# Reading the interface between a minibinder and an acyl carrier protein

The starting design is a 92-residue minibinder that rests its second and third helices against an acyl carrier protein from Cyanophyceae. A structure prediction model supplies every structure and binding outcome here; none is measured.

Target: MGHENNQTKEAIEEWLISYLAENLEMNQDEIDVDIPFDRYGLDSSTAIMMTGDLRDFIGFEIDETLPYDYPTIESLSQYLFDAQNNQSK

Starting design: SAAEAAQRQINEGVRLINENLRKVKAFERRAGGRGPLRREAARFRRGLYFFRDAYDQILARPNPRLKRKLADAAYAAVQRYVRRIARFLREN

Computed backbone of the complex, before any changes:
């Protein structure tokens, strides 16, 4: 019965696509889940802001440096999907 | 002013980063060669470099309103990260 803050991988990807489109002033069609964030011009300072907002969306504690370790929408979304299934808090 | 408040937060965030780099590097030396604890400490060190780069980027921004917004986000994130580091060091 996971009906509150559980997100599918696809929902997380869609959130990230929308977030990047809005903050980088791009069309969503221009955003590819396999392209590293820094190729879109997302720098460390903006990535930190993104992870702060992402924490509010997914509803559990995340490391603000995750885009450093998971530098594409696909890889970050996969990690967060797996992490929500294994959280102990 | 907003610019002065942002600069104070940046200065404090940088101070926290430098203090914790010293602590994490010392832990890495004590942990020795290879191991899960040394690897976790190295991950924290690289994260602190990531925040340092972020502050360099914030300081280079010409728009004071955006600089303030990014500085607020970075400071909150650094505080959270430093608390994780403190827990790690205390428990190990």
């Amino acid at each position: 019965m996971g009906h509150e803050n559980n997100q599918t991988k696809e929902a997380i990807e869609e959130w990230l696509i929308s977030y990047l489109a809005e903050n980088l002033e791009m069309n969503q069609d221009e955003i590819d889940v396999d392209i590293p964030f820094d190729r879109y011009g997302l720098d460390s300072s903006t990535a930190i802001m993104m992870t702060g907002d992402l924490r509010d969306f997914i509803g559990f504690e995340i490391d603000e440096t995750l885009p450093y370790d998971y530098p594409t929408i696909e890889s970050l979304s996969q990690y967060l999907f797996d992490a929500q299934n294994n959280q102990s808090k | 002013s907003a610019a002065e408040a942002a600069q104070r937060q940046i200065n404090e965030g940088v101070r926290l980063i430098n203090e914790n780099l010293r602590k994490v590097k010392a832990f890495e030396r004590r942990a020795g060669g290879r191991g899960p604890l040394r690897r976790e400490a190295a991950r924290f060190r690289r994260g602190l470099y990531f925040f340092r780069d972020a502050y360099d980027q914030i300081l280079a921004r010409p728009n004071p309103r955006l600089k303030r917004k990014l500085a607020d986000a970075a400071y909150a994130a650094v505080q959270r990260y430093v608390r994780r580091i403190a827990r790690f060091l205390r428990e190990n």

On binder helix 2, F50 and F51 cover target I48 and T65, while Q57 hydrogen-bonds to the backbone of target S44 and S45. On helix 3, K69, L70 and A73 lie against target M49. Binder arginines pair with the target's acidic residues D43, D63, E64 and D69.

Edits always refer to the binder. Each candidate is built from, and compared with, the baseline: the best design so far, initially the starting one.

## Helix 2 and the adjoining loop

Problem: Is predicted binding preserved in R46A+R61E?

Solution: No, it is predicted to fall, and the model cannot place the binder reliably. R46 only grazes target Y68 in the baseline, but R61, in the loop, forms a salt bridge with target D43 and a hydrogen bond with target T46. Glutamate there would plausibly repel the aspartate, though the edits are not tested apart.

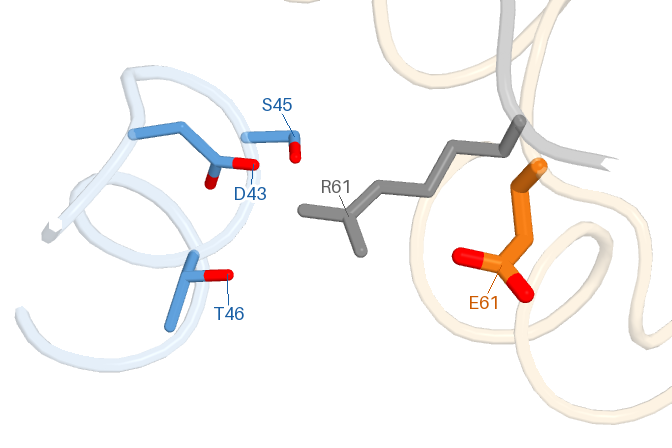
R61E near target D43, S45 and T46, with the old side chain gray, the new one orange and target residues blue. Only one of the repeated predictions is pictured each time, with dashes for its possible hydrogen bonds; only those that persist from model to model count as bonds in the text.

Problem: Is F50H+A54G+Q57N worth pursuing for binding?

Solution: Yes, it is predicted to bind better and becomes the baseline. H50 gives up phenylalanine's packing on target T65 and Y68 but hydrogen-bonds to target S44. G54 makes lighter contact than alanine, and the shorter N57 keeps the backbone hydrogen bonds. Together, smaller residues may fit more easily over target S44 and S45.

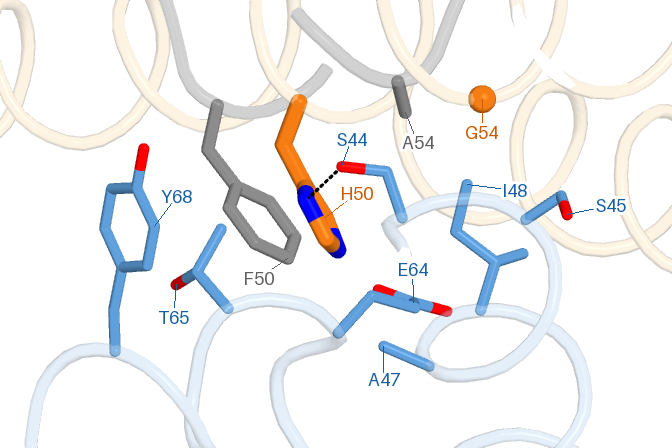
F50H+A54G with target S44, S45, I48, T65 and Y68.

Problem: In which direction does F51S+I58F push predicted binding?

Solution: Sharply downward, with no dependable pose. In the baseline, F51 lies against target I48 and E64, and I58 against target S45. Serine probably leaves a hydrophobic surface uncovered, while the new ring at 58 may be too bulky.

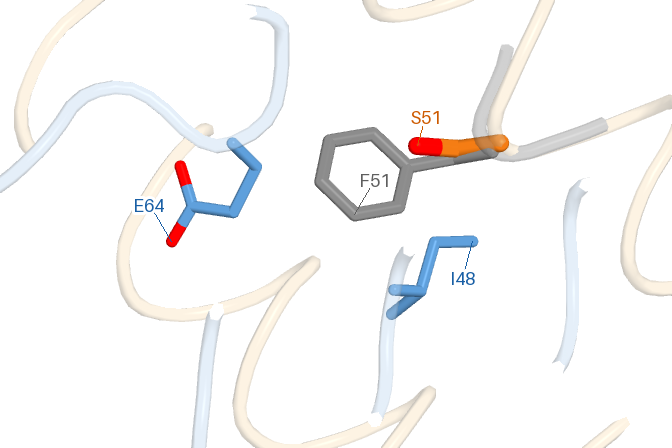
F51S beside target I48 and E64, overlaid on the earlier design's pose.

Problem: Does G54N+I58F+R61I preserve predicted binding?

Solution: No, the predicted loss is large, and the pose is again uncertain. Positions 54 and 58 both grow beside target S45, and isoleucine cannot continue R61's salt bridge to target D43. I58F appears in both of these steep declines, which suggests crowding without proving it.

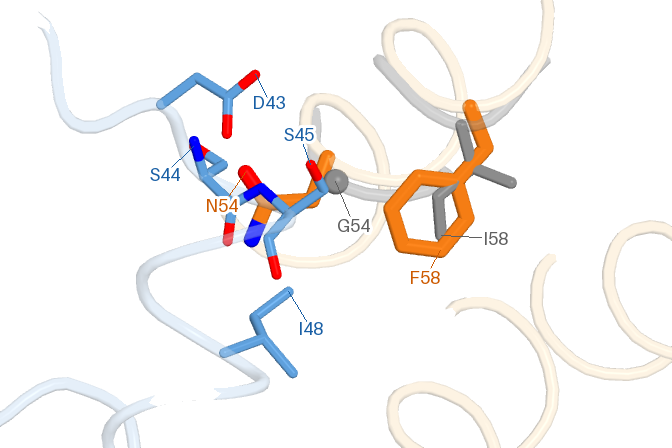
G54N+I58F near target D43, S44, S45 and I48, overlaid on the earlier design's pose.

## Position 50 and helix 3

Problem: Does the model make H50Y+L66R worth pursuing?

Solution: Yes, predicted binding improves, and both edits carry forward. Y50 loses the hydrogen bond to target S44 but reaches target T65. On helix 3, R66 hydrogen-bonds to target N23, where leucine has no lasting contact. Binder D53, G54 and N57 now bond to target S44, while N57 releases the target backbone. With so much rearranged, neither edit can claim the gain.

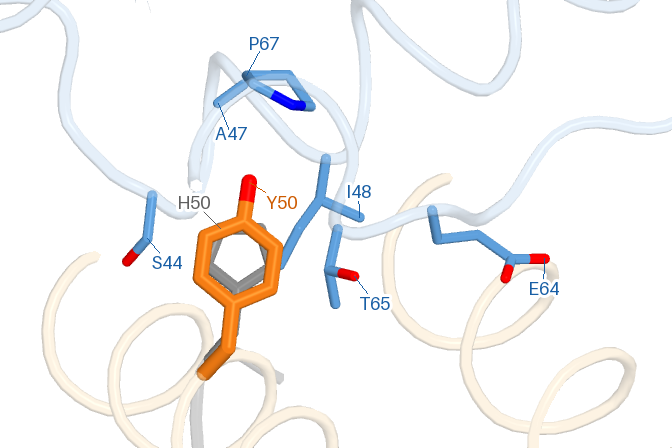
H50Y among target S44, I48, E64 and T65.

Problem: Which way does L70P+A74L move predicted binding?

Solution: Far downward. L74 meets target I48 more fully than alanine does, but P70 loses leucine's contact with target S45 and M49, and R66 lets go of target N23. Proline lacks the backbone NH that a helix needs, so it may distort helix 3.

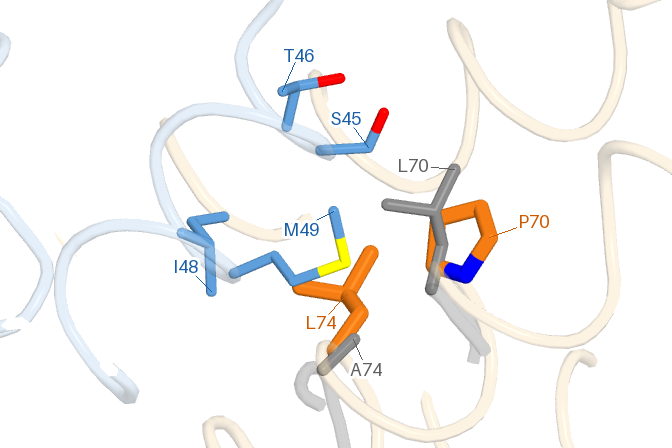
L70P+A74L facing target S45, T46, I48 and M49.

Problem: Is predicted binding preserved in Y50H+A74V?

Solution: Preserved and improved, making this the new baseline. H50 now hydrogen-bonds to target S44, Y68 and the E64 backbone, while V74 settles against target I48, which alanine only brushes. R46 gains a salt bridge to target D69, and N57 returns to its backbone bonds as candidate H50Y+L66R's new bonds to target S44 disappear. Histidine's return means tyrosine is not needed for the progress so far.

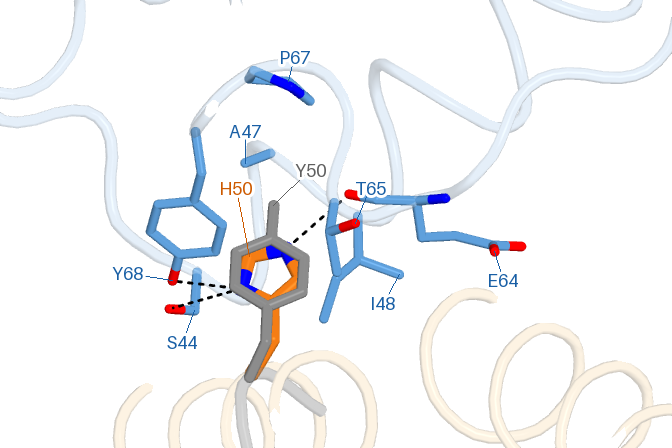
Y50H with target S44, I48, E64, T65 and Y68.

Problem: Is H50F+I58V+Y81H a promising candidate for binding?

Solution: No, it is predicted to bind worse. F50 retains some packing but none of histidine's hydrogen bonds. V58 scarcely reaches target S45, H81 loses tyrosine's hydrogen bond to target D63, and R46 separates from target D69. Several modest losses may be adding up.

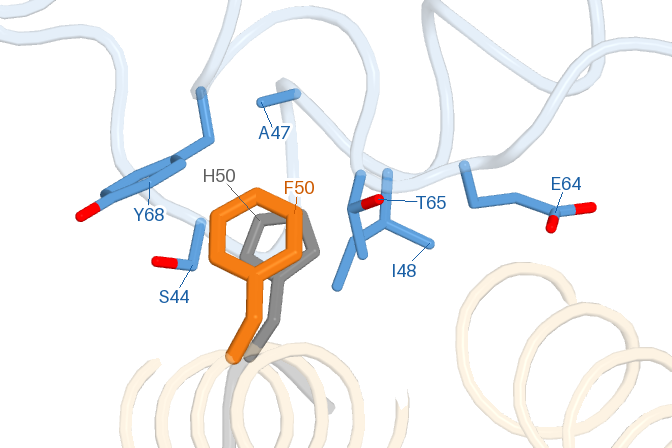
H50F against target S44, I48, E64, T65 and Y68.

Problem: In which direction does R46Q+R80K push predicted binding?

Solution: Steeply downward, leaving no credible pose. In the baseline, R46 pairs with target D69 and R80 with target E64. Glutamine removes one charge; lysine keeps the other but lacks arginine's broad hydrogen-bonding tip. Either change could loosen this acidic edge.

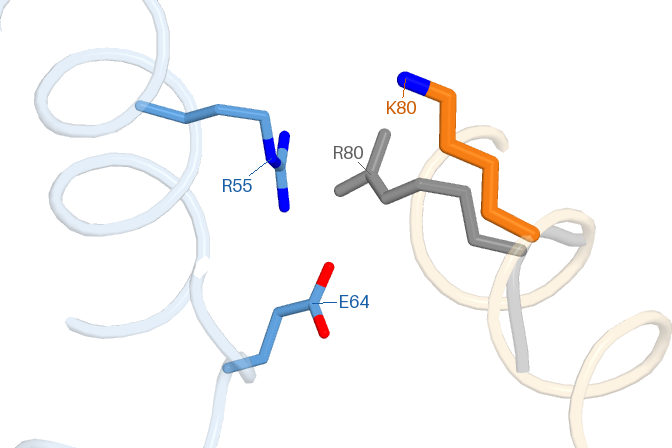
R80K near target R55 and E64, overlaid on the earlier design's pose.

Problem: Does predicted binding survive N57S+A73V?

Solution: No, it is predicted to drop heavily. S57 still bonds to target S45 but misses the target S44 backbone that asparagine reaches. V73 touches target M49 as alanine does, yet K69 leaves that methionine, A77 leaves target E64, and H50 loses its bond to target S44. Valine's extra bulk may be nudging helix 3 away.

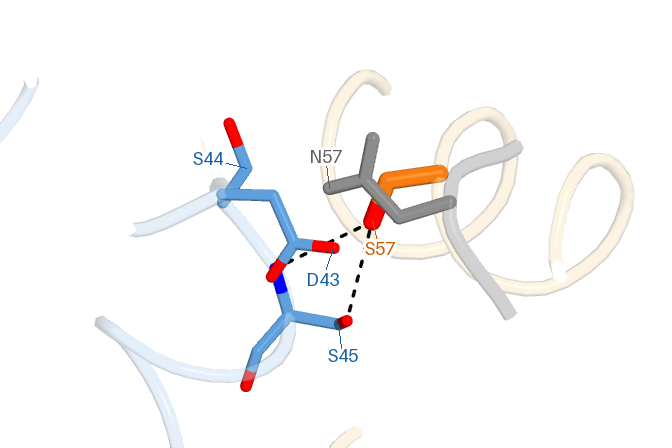
N57S beside target D43, S44 and S45.

Problem: Is R22P+H50I worth pursuing for binding?

Solution: Yes, the model favors it, and it becomes the baseline. Position 22, on helix 1, stays clear of the target either way. I50 gives up histidine's hydrogen bonds and keeps packing on target I48, T65 and Y68. A branched hydrocarbon may suit this patch without the cost of burying polar atoms, but the contacts alone do not explain the gain, and P22 could act indirectly.

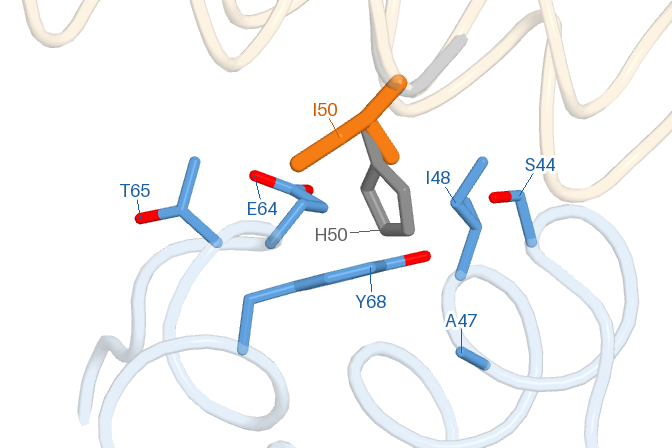
H50I with target S44, I48, T65 and Y68.

Problem: Which way does I50R+N57T+L70H send predicted binding?

Solution: A long way down. R50 loses contact with target I48, and T57 loses the backbone hydrogen bonds. H70 and R61 gain bonds to target S45, but R46 and R66 lose theirs to target D69 and N23. New polar contacts apparently cannot repay these losses.

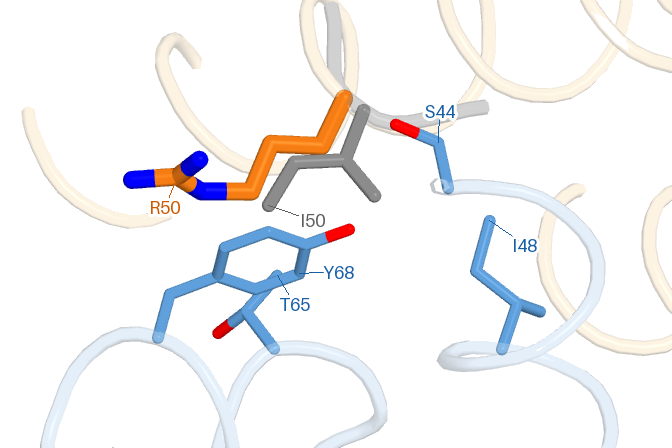
I50R near target S44, I48, T65 and Y68.

Problem: Is predicted binding preserved in N18R+I50F+R80S?

Solution: No, it is greatly reduced in the prediction. Position 18, on helix 1, remains off the interface, and F50 trades target Y68 for target S44. S80 is too short to keep the salt bridge to target E64. Binder R84 picks up that glutamate, evidently without rescuing the candidate.

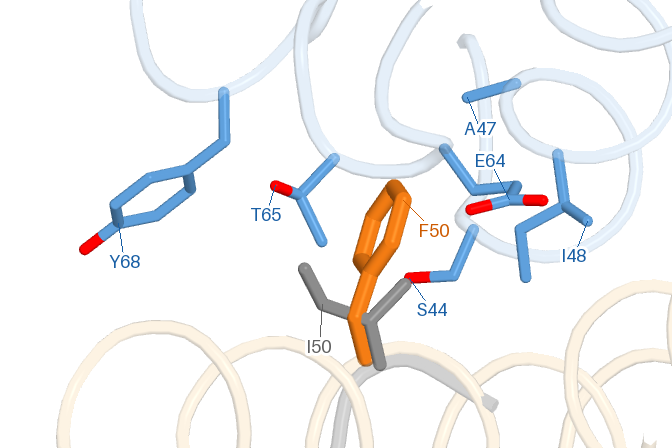
I50F among target S44, I48, T65 and Y68.

Problem: Does I50V+N57W+V74M merit pursuit for binding?

Solution: No, predicted binding is far worse, and the model settles on no pose. Valine shortens the side chain covering target I48, T65 and Y68. Tryptophan replaces the small amide bonded to the target backbone, and methionine lengthens the residue against target S45 and I48. Crowding is a plausible cause, but no edit is isolated.

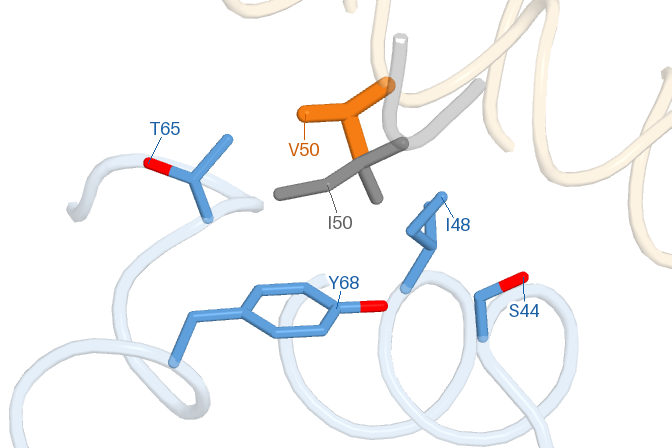
I50V near target S44, I48, T65 and Y68, overlaid on the earlier design's pose.

## The charged rim and its neighbors

Problem: In which direction does A77F+R80I push predicted binding?

Solution: Strongly downward. F77 extends alanine's contact with target E64 to target I48 and G52. I80 escapes the like charge of target R55 but forfeits the salt bridge to target E64. Binder Y81 and R84 both leave target D63, with R84 turning toward target E61 and R55. The added packing seems a poor exchange for the original polar network.

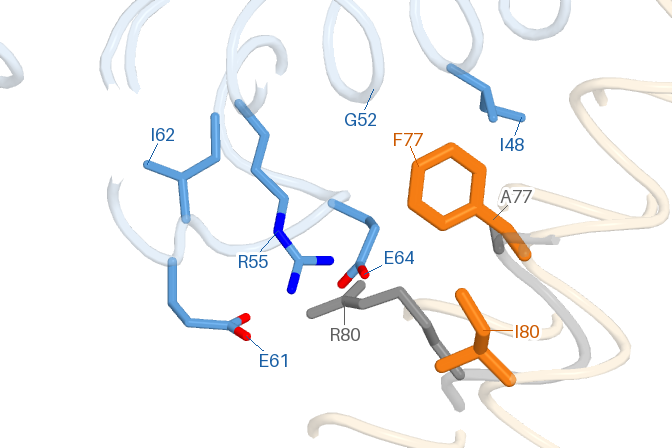
A77F+R80I with target I48, G52, R55, E61 and E64.

Problem: Is predicted binding preserved in I50L+R61I?

Solution: Yes, essentially preserved, so the baseline stays. L50 keeps isoleucine's partners and adds target S44 and E64. I61 loses the links to target D43 and T46, though R66 now bonds to that threonine. R61 therefore looks dispensable here, possibly because the other changes compensate.

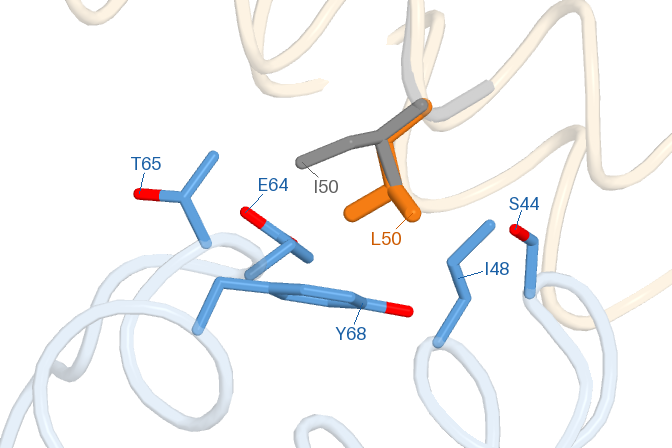
I50L against target S44, I48, E64, T65 and Y68.

Problem: Is R46G+R80L worth pursuing for binding?

Solution: No, the model expects weaker binding. G46 loses target T65 and D69, and L80 only skims target E64 where arginine forms a salt bridge. R84 again swaps target D63 for target E61. Neutral residues appear to serve this acidic rim less well.

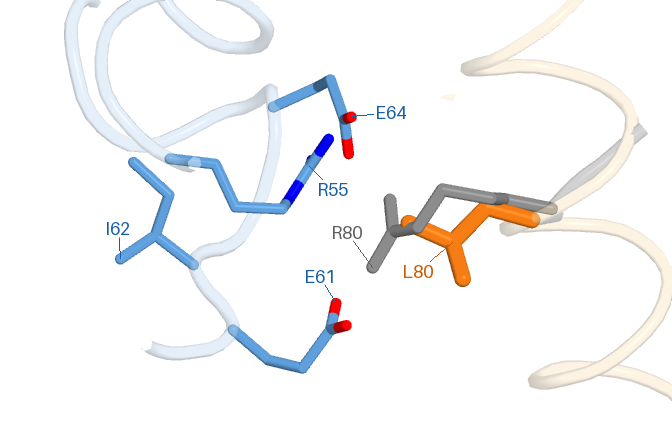
R80L near target R55, E61 and E64.

Problem: Where does R43Y+R46L+L70R take predicted binding?

Solution: Sharply down, with no trustworthy pose. R43 has only a glancing contact with target T65 to lose. L46, however, cannot pair with target D69, and R70 puts a charge where leucine covers target S45 and M49. These two edits are the likelier causes.

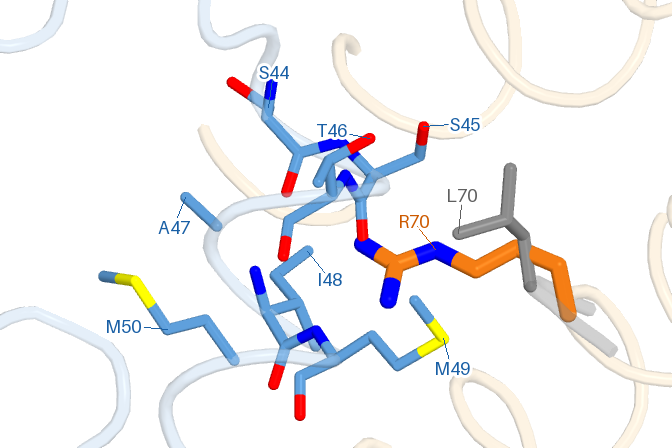
L70R near target S45, T46, I48 and M49, overlaid on the earlier design's pose.

## The whole interface

The best design carries R22P+F50I+A54G+Q57N+L66R+A74V. It is predicted to bind far better than the start, with a confidently modelled interface.

Final design: SAAEAAQRQINEGVRLINENLPKVKAFERRAGGRGPLRREAARFRRGLYIFRDGYDNILARPNPRRKRKLADAVYAAVQRYVRRIARFLREN

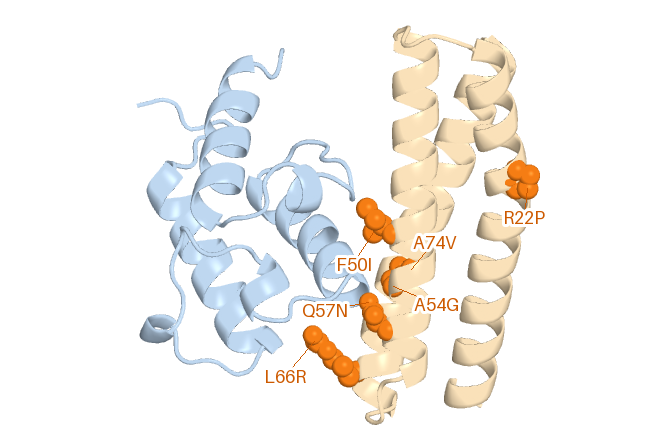
The final complex, with the target pale blue, the binder pale orange and side chains that differ from the start shown as orange spheres.

The predictions favor a hydrophobic center: binder I50, F51 and V74 around target I48, and L70 and A73 against target M49. Leucine also appears acceptable at 50. Over target S44 and S45, they favor a close fit from G54 and I58, with hydrogen bonds from D53 and N57.

At the rim, they favor binder R46 for target D69, R80 for target E64, Y81 and R84 for target D63, and R66 for target N23. Every candidate that replaces R80 fares worse in the model, despite the nearby target R55. R61's salt bridge to target D43 looks more negotiable.

Because edits arrive in groups, each warning is an inference. The predictions argue against bulky residues at 54, 57, 58 and 77, charge at 50 or 70, proline at 70, an acid at 61, and shrinking F51 or removing the arginines at 46 and 80.